A nanobody interface with the toxin HigB-2

HigB-2 is the toxin of a bacterial toxin–antitoxin pair. The site considered here spanned helices, strands and adjoining loops, with both nonpolar and charged side chains.

Target sequence: MTREFIGLPEFLNRWYKAGLNDNDLCELELYLCKYPEKGVLIKGTDGLRKIRWKRESKGKSGGMRVLYVDFLYFEKIYLISVYTKSDKANISNREKKDIKKLIELLKNELERKRIK

Starting nanobody: EVQLVESGGGLVQAGGSLRLSCAASGFTFMIAFLTWYRQAPGKEREWVAAIGKFGRADYADSVKGRFTISRDNSKNTVYLQMNSLKPEDTAVYYCNVNTPRARYSTDSYWGQGTQVTVSS

Modelled complex:
Amino acid sequence: MTREFIGLPEFLNRWYKAGLNDNDLCELELYLCKYPEKGVLIKGTDGLRKIRWKRESKGKSGGMRVLYVDFLYFEKIYLISVYTKSDKANISNREKKDIKKLIELLKNELERKRIK
Amino acid sequence: EVQLVESGGGLVQAGGSLRLSCAASGFTFMIAFLTWYRQAPGKEREWVAAIGKFGRADYADSVKGRFTISRDNSKNTVYLQMNSLKPEDTAVYYCNVNTPRARYSTDSYWGQGTQVTVSS
Repeated sequence: MTREFIGLPEFLNRWYKAGLNDNDLCELELYLCKYPEKGVLIKGTDGLRKIRWKRESKGKSGGMRVLYVDFLYFEKIYLISVYTKSDKANISNREKKDIKKLIELLKNELERKRIK
Repeated sequence: EVQLVESGGGLVQAGGSLRLSCAASGFTFMIAFLTWYRQAPGKEREWVAAIGKFGRADYADSVKGRFTISRDNSKNTVYLQMNSLKPEDTAVYYCNVNTPRARYSTDSYWGQGTQVTVSS
């Protein structure tokens, strides 16, 4: 499968602040191109997925959580955020509702551009 | 067009508090990464605090425990609550917003700044 990846500014900031690099990002892209459906769907968000991401180059256990949205029809994956389990244990119902609105905004923007 | 307008600056005694606001328009606020910077006379602009979509905040060591960044998505506004102010906090405070442009690049926008002066 092919996908174009779009990293939101929050994802980019947290990825590099966590000590991950461009090679790590390339590995994530290859994984998600091969297995875009592997992430657990977060109930109440209408499309947010979470995967556990292991950092081979850092030696840290526990790993990262990557939040993403796969818009299959548009062949695009939005990388939303990344965090460790100690940084954030759960996504609240209020956050889920906000993310649902975000996903809808992203979809509408993609649909608007395609009409051209 | 993107517009960022800071407010809430002023003169305050050491130990006092101020709340800065940055009102934003012209972009999708919910996807933005929101940051406060400051610049004292004769110094380089320095990072102060940042907040993302999930309300998770990061702080410079010099302000941890004293400053709190927050966002109100319904008002398209980011705030900086500054407590226990010190003369060293005297600076022009700038709102900075990063929005996605393409793939892994972003557009960066800056407000005009608001002066904070802390007297001893």

Residues are numbered sequentially along each chain, not by an antibody scheme. All structures and outcomes came from computational prediction rather than measurement. Each trial mutated the baseline, the best nanobody so far, and was judged against it.

Trial 1. The mutation N98Q lengthened an amide in the nanobody's CDR3 loop that had rested against target P9. The modelled interface improved. Q98 kept that contact and formed a hydrogen bond to target N13, probably because the extra methylene brought its amide within reach. Nanobody R56 also gained contact with target Y83. N98Q entered the baseline.

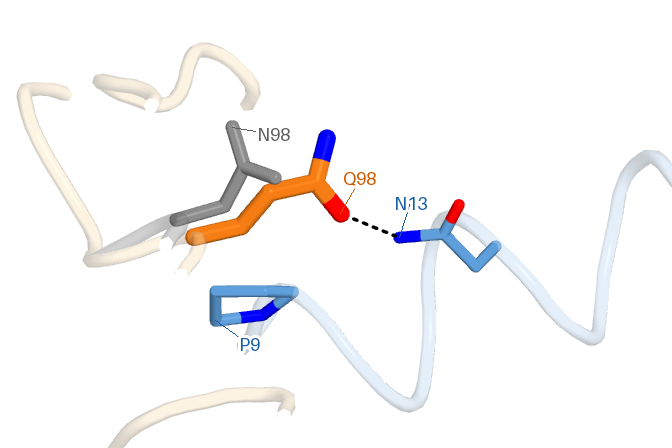
N98Q beside target P9 and N13, with the old side chain gray, the new one orange and target residues blue. Each close-up shows one of several predicted models, with close polar atoms joined by dashes; the discussion ignores those that don't recur across predictions.

Trial 2. I31V in CDR1, F54Y and D58Q in CDR2, and T99S in CDR3 were combined. On the target, I31 had touched L8 and L102, F54 had lain among L67, I91, E95 and I99, D58 had paired with R14, and T99 had grazed P9. Binding was predicted to weaken greatly, and the baseline stood. The variant could not be placed reliably, so its contacts offered no explanation. Losing a salt bridge or putting a hydroxyl in nonpolar surroundings may have contributed.

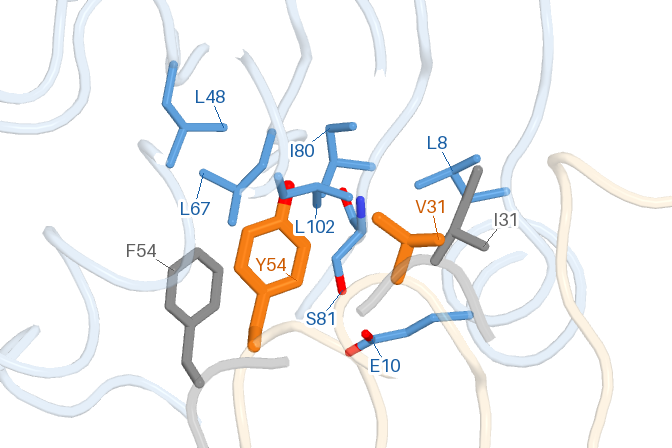
F54Y and I31V, with the variant laid onto the earlier pose, near target L8, L67, I80 and L102.

Trial 3. F33L in CDR1 accompanied I51M, G52N and R56M in CDR2. F33 had covered target P9, E10 and N13, and R56 had lain against target Y83 and D87. I51 had brushed target R14, and G52 both E10 and R14. The modelled interface deteriorated, and the set was dropped. N52 hydrogen-bonded to target E10 and M56 added target K88, but L33 lost E10 and M51 made no lasting contact. Hydrogen bonds from nanobody K53 and Q98 also disappeared, suggesting that the region had been unsettled.

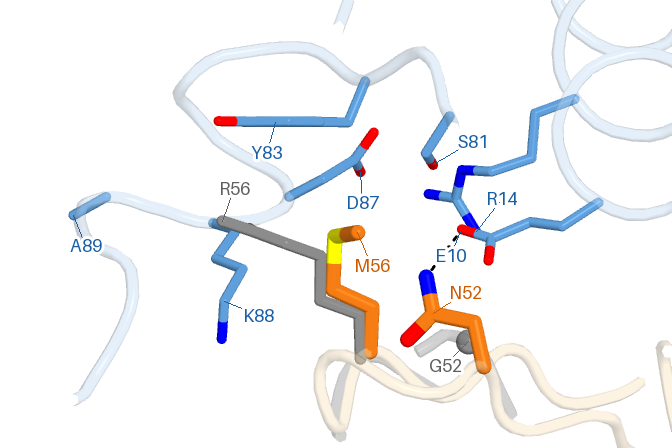
R56M and G52N near target E10, R14, Y83, D87 and K88.

Trial 4. F33Y added a hydroxyl to the ring over target P9, E10 and N13. K53I replaced a CDR2 lysine that had touched target I99 and L102 and held E10 by a salt bridge and a backbone hydrogen bond. Together they were predicted to strengthen binding. Y33 kept the same partners, while I53 retained L102 and the backbone bond. The salt bridge was evidently dispensable, and a nonpolar side chain may have suited the neighbouring leucine better. Both mutations were carried forward, their separate effects unknown.

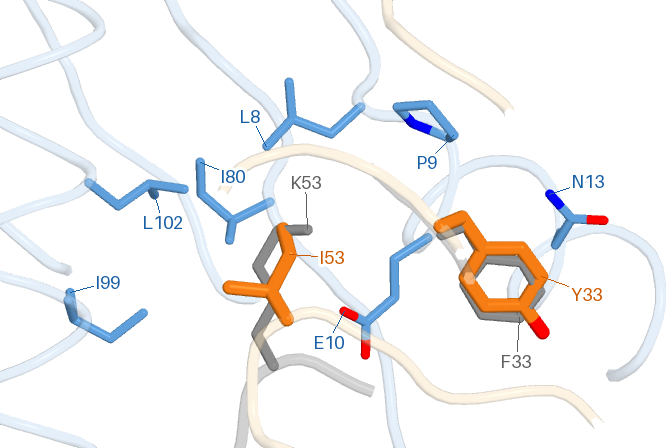
K53I and F33Y near target P9, E10, N13, I99 and L102.

Trial 5. F54L was paired with T106R in CDR3. F54 had met target L67, I80, S81, E95 and I99, and T106 had touched target P9. Predicted binding was essentially unchanged, and neither mutation was adopted. L54 held only E95 and I99, whereas R106 kept P9, reached target L12 and hydrogen-bonded to target N13. Either both changes mattered little or their effects cancelled.

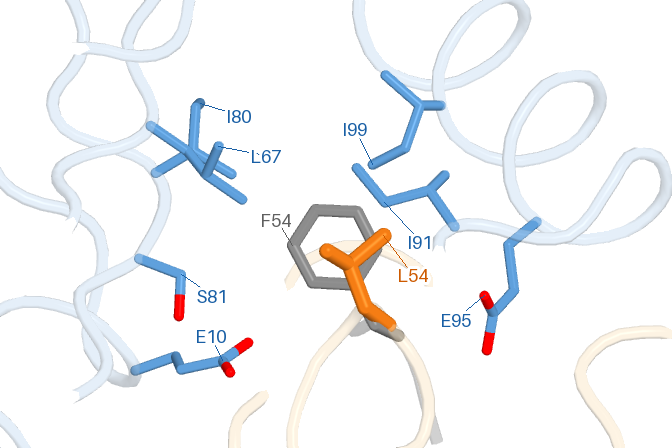
F54L near target L67, I80, S81, E95 and I99.

Trial 6. I31T put a smaller, polar side chain where isoleucine had touched target L102. The modelled interface held about level, leaving the baseline in place. T31 still met L102, which suggested that this contact did not need the full isoleucine.

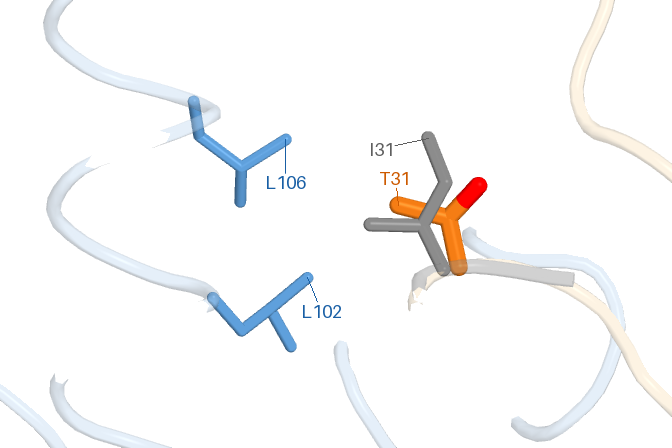
I31T beside target L102 and L106.

Trial 7. P100H and Y104A both altered CDR3. P100 had rested on target L8 and P9. Y104 had lain among target F5, G7, L12, L25, E29 and L79, hydrogen-bonding to E29. Predicted binding weakened sharply, and the pair was discarded. H100 added target I6, but A104 only skimmed L12 and L25, and nanobody R103 lost its backbone hydrogen bond to target G7. Removing the ring from its largely nonpolar pocket was the likelier cause.

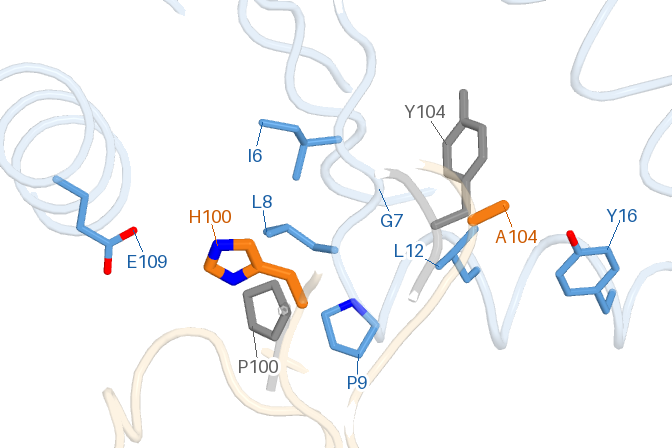
Y104A and P100H near target I6, G7, L8, P9 and L12.

Trial 8. I31V, now alone, shortened the side chain touching target L102. It made no appreciable difference to predicted binding and was not kept. Valine preserved the contact, as threonine had, so this mutation by itself was unlikely to explain trial 2.

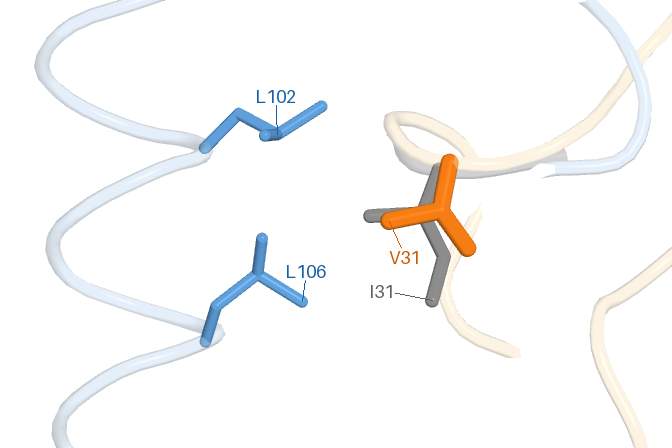
I31V beside target L102 and L106.

Trial 9. D58G removed the CDR2 carboxylate that had formed a salt bridge with target R14. The modelled interface deteriorated, so the aspartate stayed. G58 had no stable partner, and nanobody R56 lost its backbone hydrogen bond to R14. The charge pair probably both attracted the arginine and positioned it for the neighbouring bond.

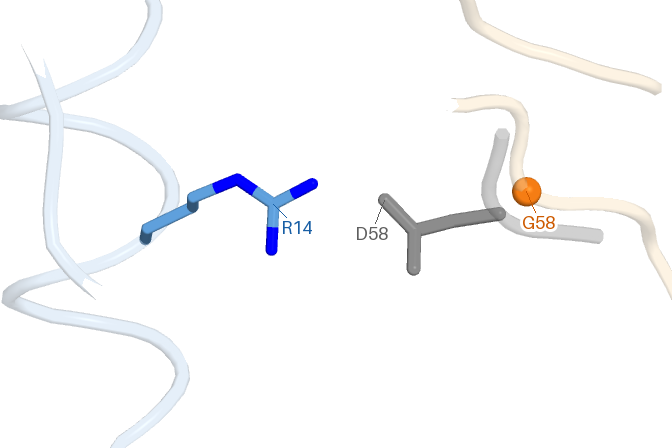
D58G beside target R14.

Trial 10. F54L was tested alone, replacing the ring that met target L67, I80, S81, E95 and I99. Predicted binding stayed much the same, as did the baseline. L54 kept E95 and I99 and picked up target K88 while losing the rest. An aliphatic side chain apparently served about as well as an aromatic one here.

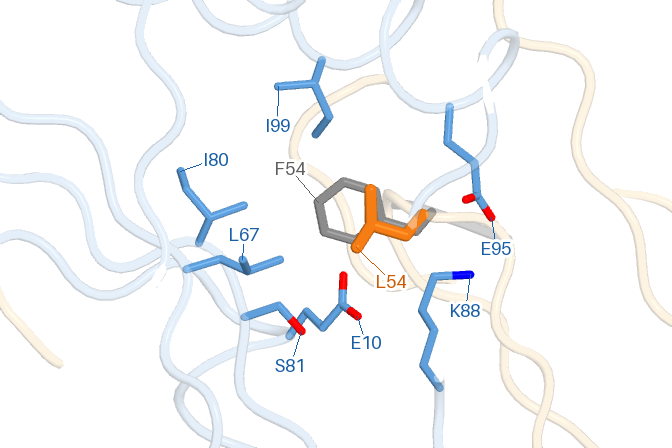
F54L near target L67, I80, S81, K88, E95 and I99.

Trial 11. I31N, Y33R, F54W and P100E spanned all three CDRs. On the target, I31 had touched L102; Y33 had covered P9, E10 and N13; F54 had occupied the patch around L67 and I99; and P100 had met L8 and P9. The modelled interface deteriorated severely, and none was retained. N31 kept L102 and W54 remained in its patch, but E100 made only glancing contacts. R33 bonded to E10 and N13, yet left P9 and brought positive charge near target R14. Nanobody I53 and R56 lost their backbone hydrogen bonds, so the new charges may have disturbed the fit.

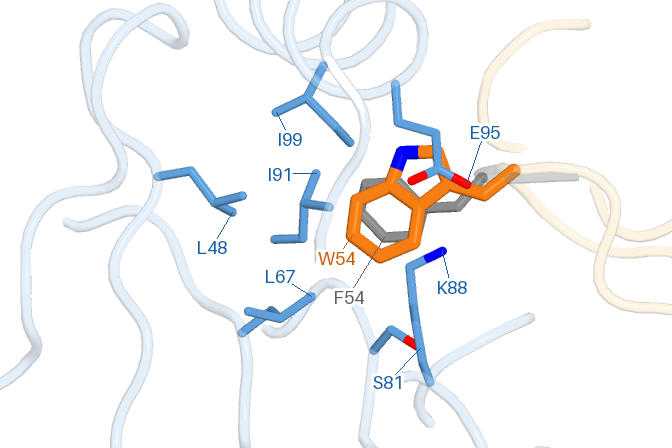
F54W among target L67, K88, I91, E95 and I99.

Trial 12. G52F and I53A altered adjacent CDR2 residues. G52 had lightly touched target E10 and R14, while I53 had met target L102 and bonded to E10 through its backbone. Binding was predicted to weaken, and the baseline remained. F52 pressed against E10 and R14, and A53 kept the backbone bond but lost L102. Nanobody Y33 lost contact with E10 and D58 its salt bridge to R14, suggesting that the added ring crowded out existing partners.

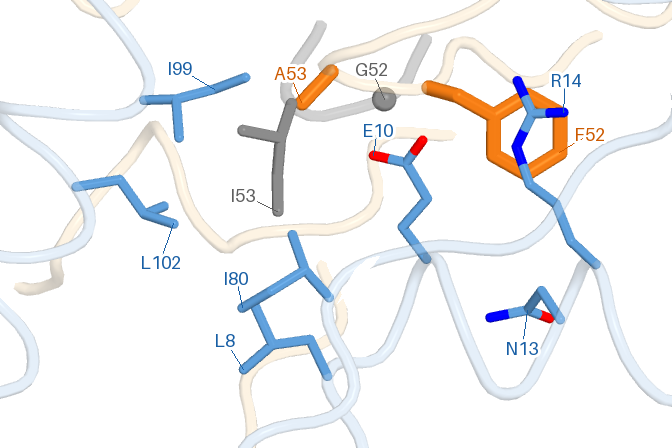
I53A and G52F near target E10, R14 and L102.

Trial 13. Y33R and Y104E exchanged two tyrosines for charged residues. Y33 had covered target P9, E10 and N13, and Y104 had filled the pocket beside target E29. A large weakening of binding was predicted, and both were rejected. E104 found no steady partner, plausibly because a carboxylate suited neither the nonpolar walls nor E29. R33 paired with E10 but lay near the like charges of target R14 and K17, and the backbone hydrogen bonds of nanobody I53 and R56 again vanished.

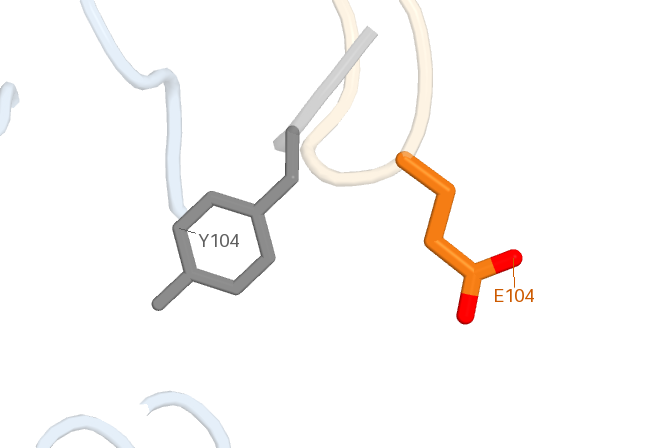
Y104E, with the old binder laid onto the new pose and no target residue close enough to draw.

Trial 14. Y33F removed the hydroxyl from the ring over target P9, E10 and N13, and P100R replaced the proline against target L8 and P9. The modelled interface was little changed, and the baseline was kept. F33 had the same partners as tyrosine, hinting that the ring mattered more than its hydroxyl. R100 met target I6 and P9 and paired with target E109, a gain perhaps offset by the nearby positive charge of target K113.

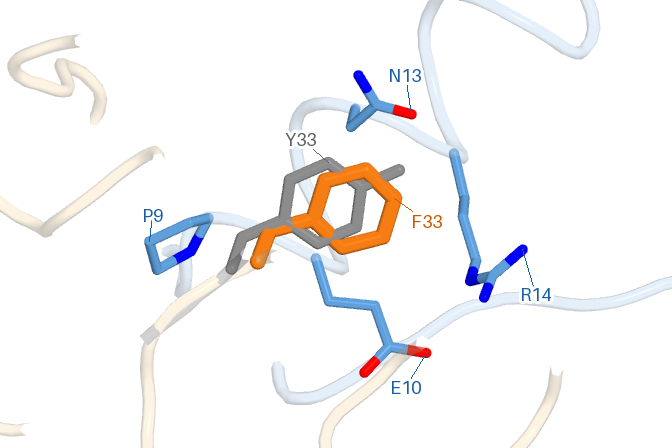
Y33F beside target P9, E10, N13 and R14.

Trial 15. R56D in CDR2 came with T99V, P100L and T106R in CDR3. R56 had made a backbone hydrogen bond to target R14, despite their like charges. T99 had grazed target P9, P100 had touched L8 and P9, and T106 had rested on P9. The combination was predicted to strengthen binding, and all four joined the baseline. D56 formed a salt bridge with R14, though it lay near acidic target E10. V99 still only grazed P9, L100 met target I6 and P9, and R106 reached target L12. Turning repulsion into attraction at R14 was a plausible contributor, but was not tested alone.

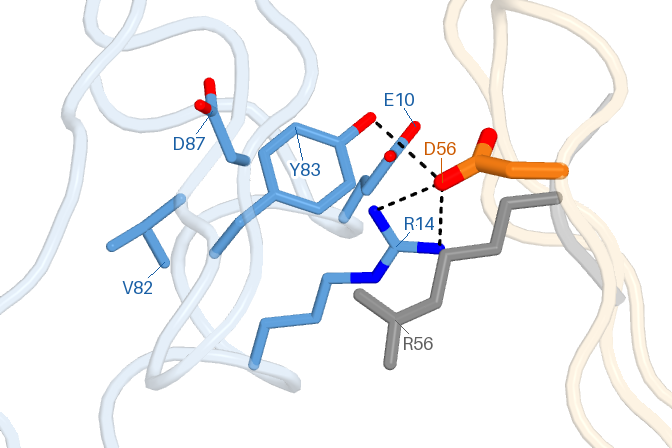
R56D near target E10, R14, Y83 and D87.

Trial 16. L100G removed the side chain against target I6 and P9. Y104R replaced the ring that lay among target F5, I6, G7, L12, L25 and L79 and hydrogen-bonded to E29. The modelled interface deteriorated markedly, and the baseline stood. G100 kept only faint contacts. R104 formed salt bridges with target D22 and E29 but held only L25 of the nonpolar lining, and nanobody R103 lost its backbone bond to G7. Charge pairing apparently could not replace the lost packing.

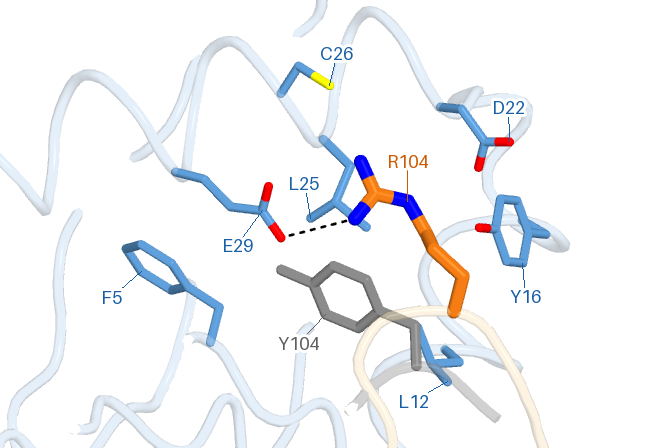
Y104R near target F5, L12, D22, L25 and E29.

Trial 17. M30R and I31T changed neighbouring CDR1 residues. M30 had touched target K101 and L102, and I31 target L8, L102 and L106. Predicted binding neither rose nor fell appreciably, so the pair was set aside. R30 kept its partners and gained a salt bridge to target D98, possibly counterbalanced by repulsion from K101. T31 lost L106.

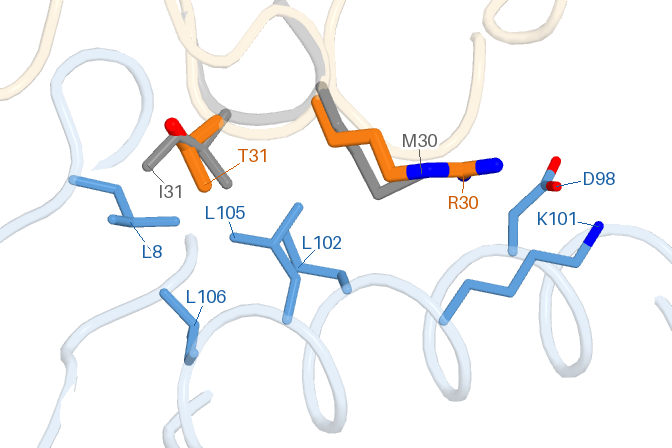
M30R and I31T near target L8, D98, K101, L102 and L106.

Trial 18. I31T and F54L were combined. In this baseline I31 had touched target L8, L102 and L106, and F54 target L67, I80 and I99. The modelled interface improved, and both were adopted. T31 kept only L8, while L54 settled among target L67, K88, I91, E95 and I99 and made a backbone hydrogen bond to K88. Nanobody M30 gained target D98, I53 gained target I99, and D56 added a backbone bond to target R14. Each mutation had been neutral alone on an earlier baseline, so the smaller side chains may have allowed closer seating only together, or only after the changes of trial 15.

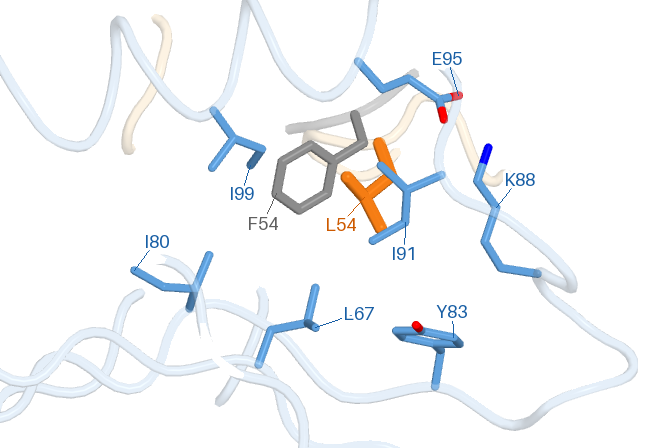
F54L among target L67, K88, I91, E95 and I99.

The design from trial 18 was the best overall, with a confidently modelled interface and binding predicted to be far stronger than at the start. It carried I31T, F33Y, K53I, F54L, R56D, N98Q, T99V, P100L and T106R.

Final nanobody: EVQLVESGGGLVQAGGSLRLSCAASGFTFMTAYLTWYRQAPGKEREWVAAIGILGDADYADSVKGRFTISRDNSKNTVYLQMNSLKPEDTAVYYCNVQVLRARYSRDSYWGQGTQVTVSS

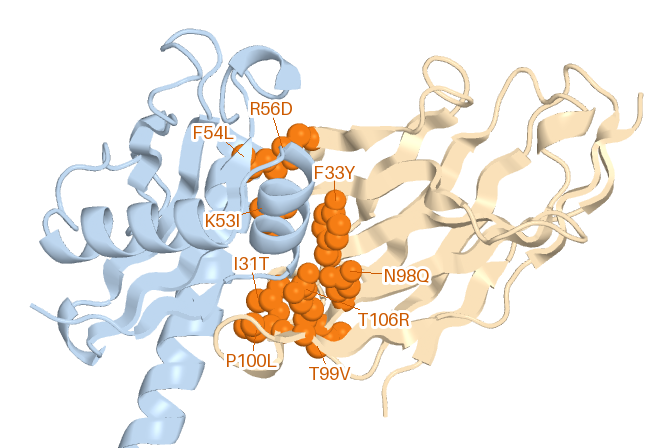
The final complex, with the target pale blue, the binder pale orange and side chains that differ from the start shown as orange spheres.

The predictions favored a tyrosine at nanobody position 104, filling the pocket of target F5, L12, L25 and L79 and bonding to E29, with the adjacent R103 backbone paired to target G7. Every variant lacking that tyrosine fared far worse, although each carried another mutation. Around target P9, E10 and N13, they favored an aromatic ring at nanobody position 33 and glutamine at 98. Target R14 was best met by aspartates at 56 and 58, with the clearer evidence for 58.

Nonpolar nanobody side chains at 53 and 54 suited the patch around target I99, and leucine at 100 suited target I6 and P9, while positions 30 and 31 tolerated some variety. The results argued against losing the charge at 58 and, less certainly because they were never tried alone, against arginine at 33 or a side chain at 52. New salt bridges did not rescue designs that gave up nonpolar packing and backbone hydrogen bonds.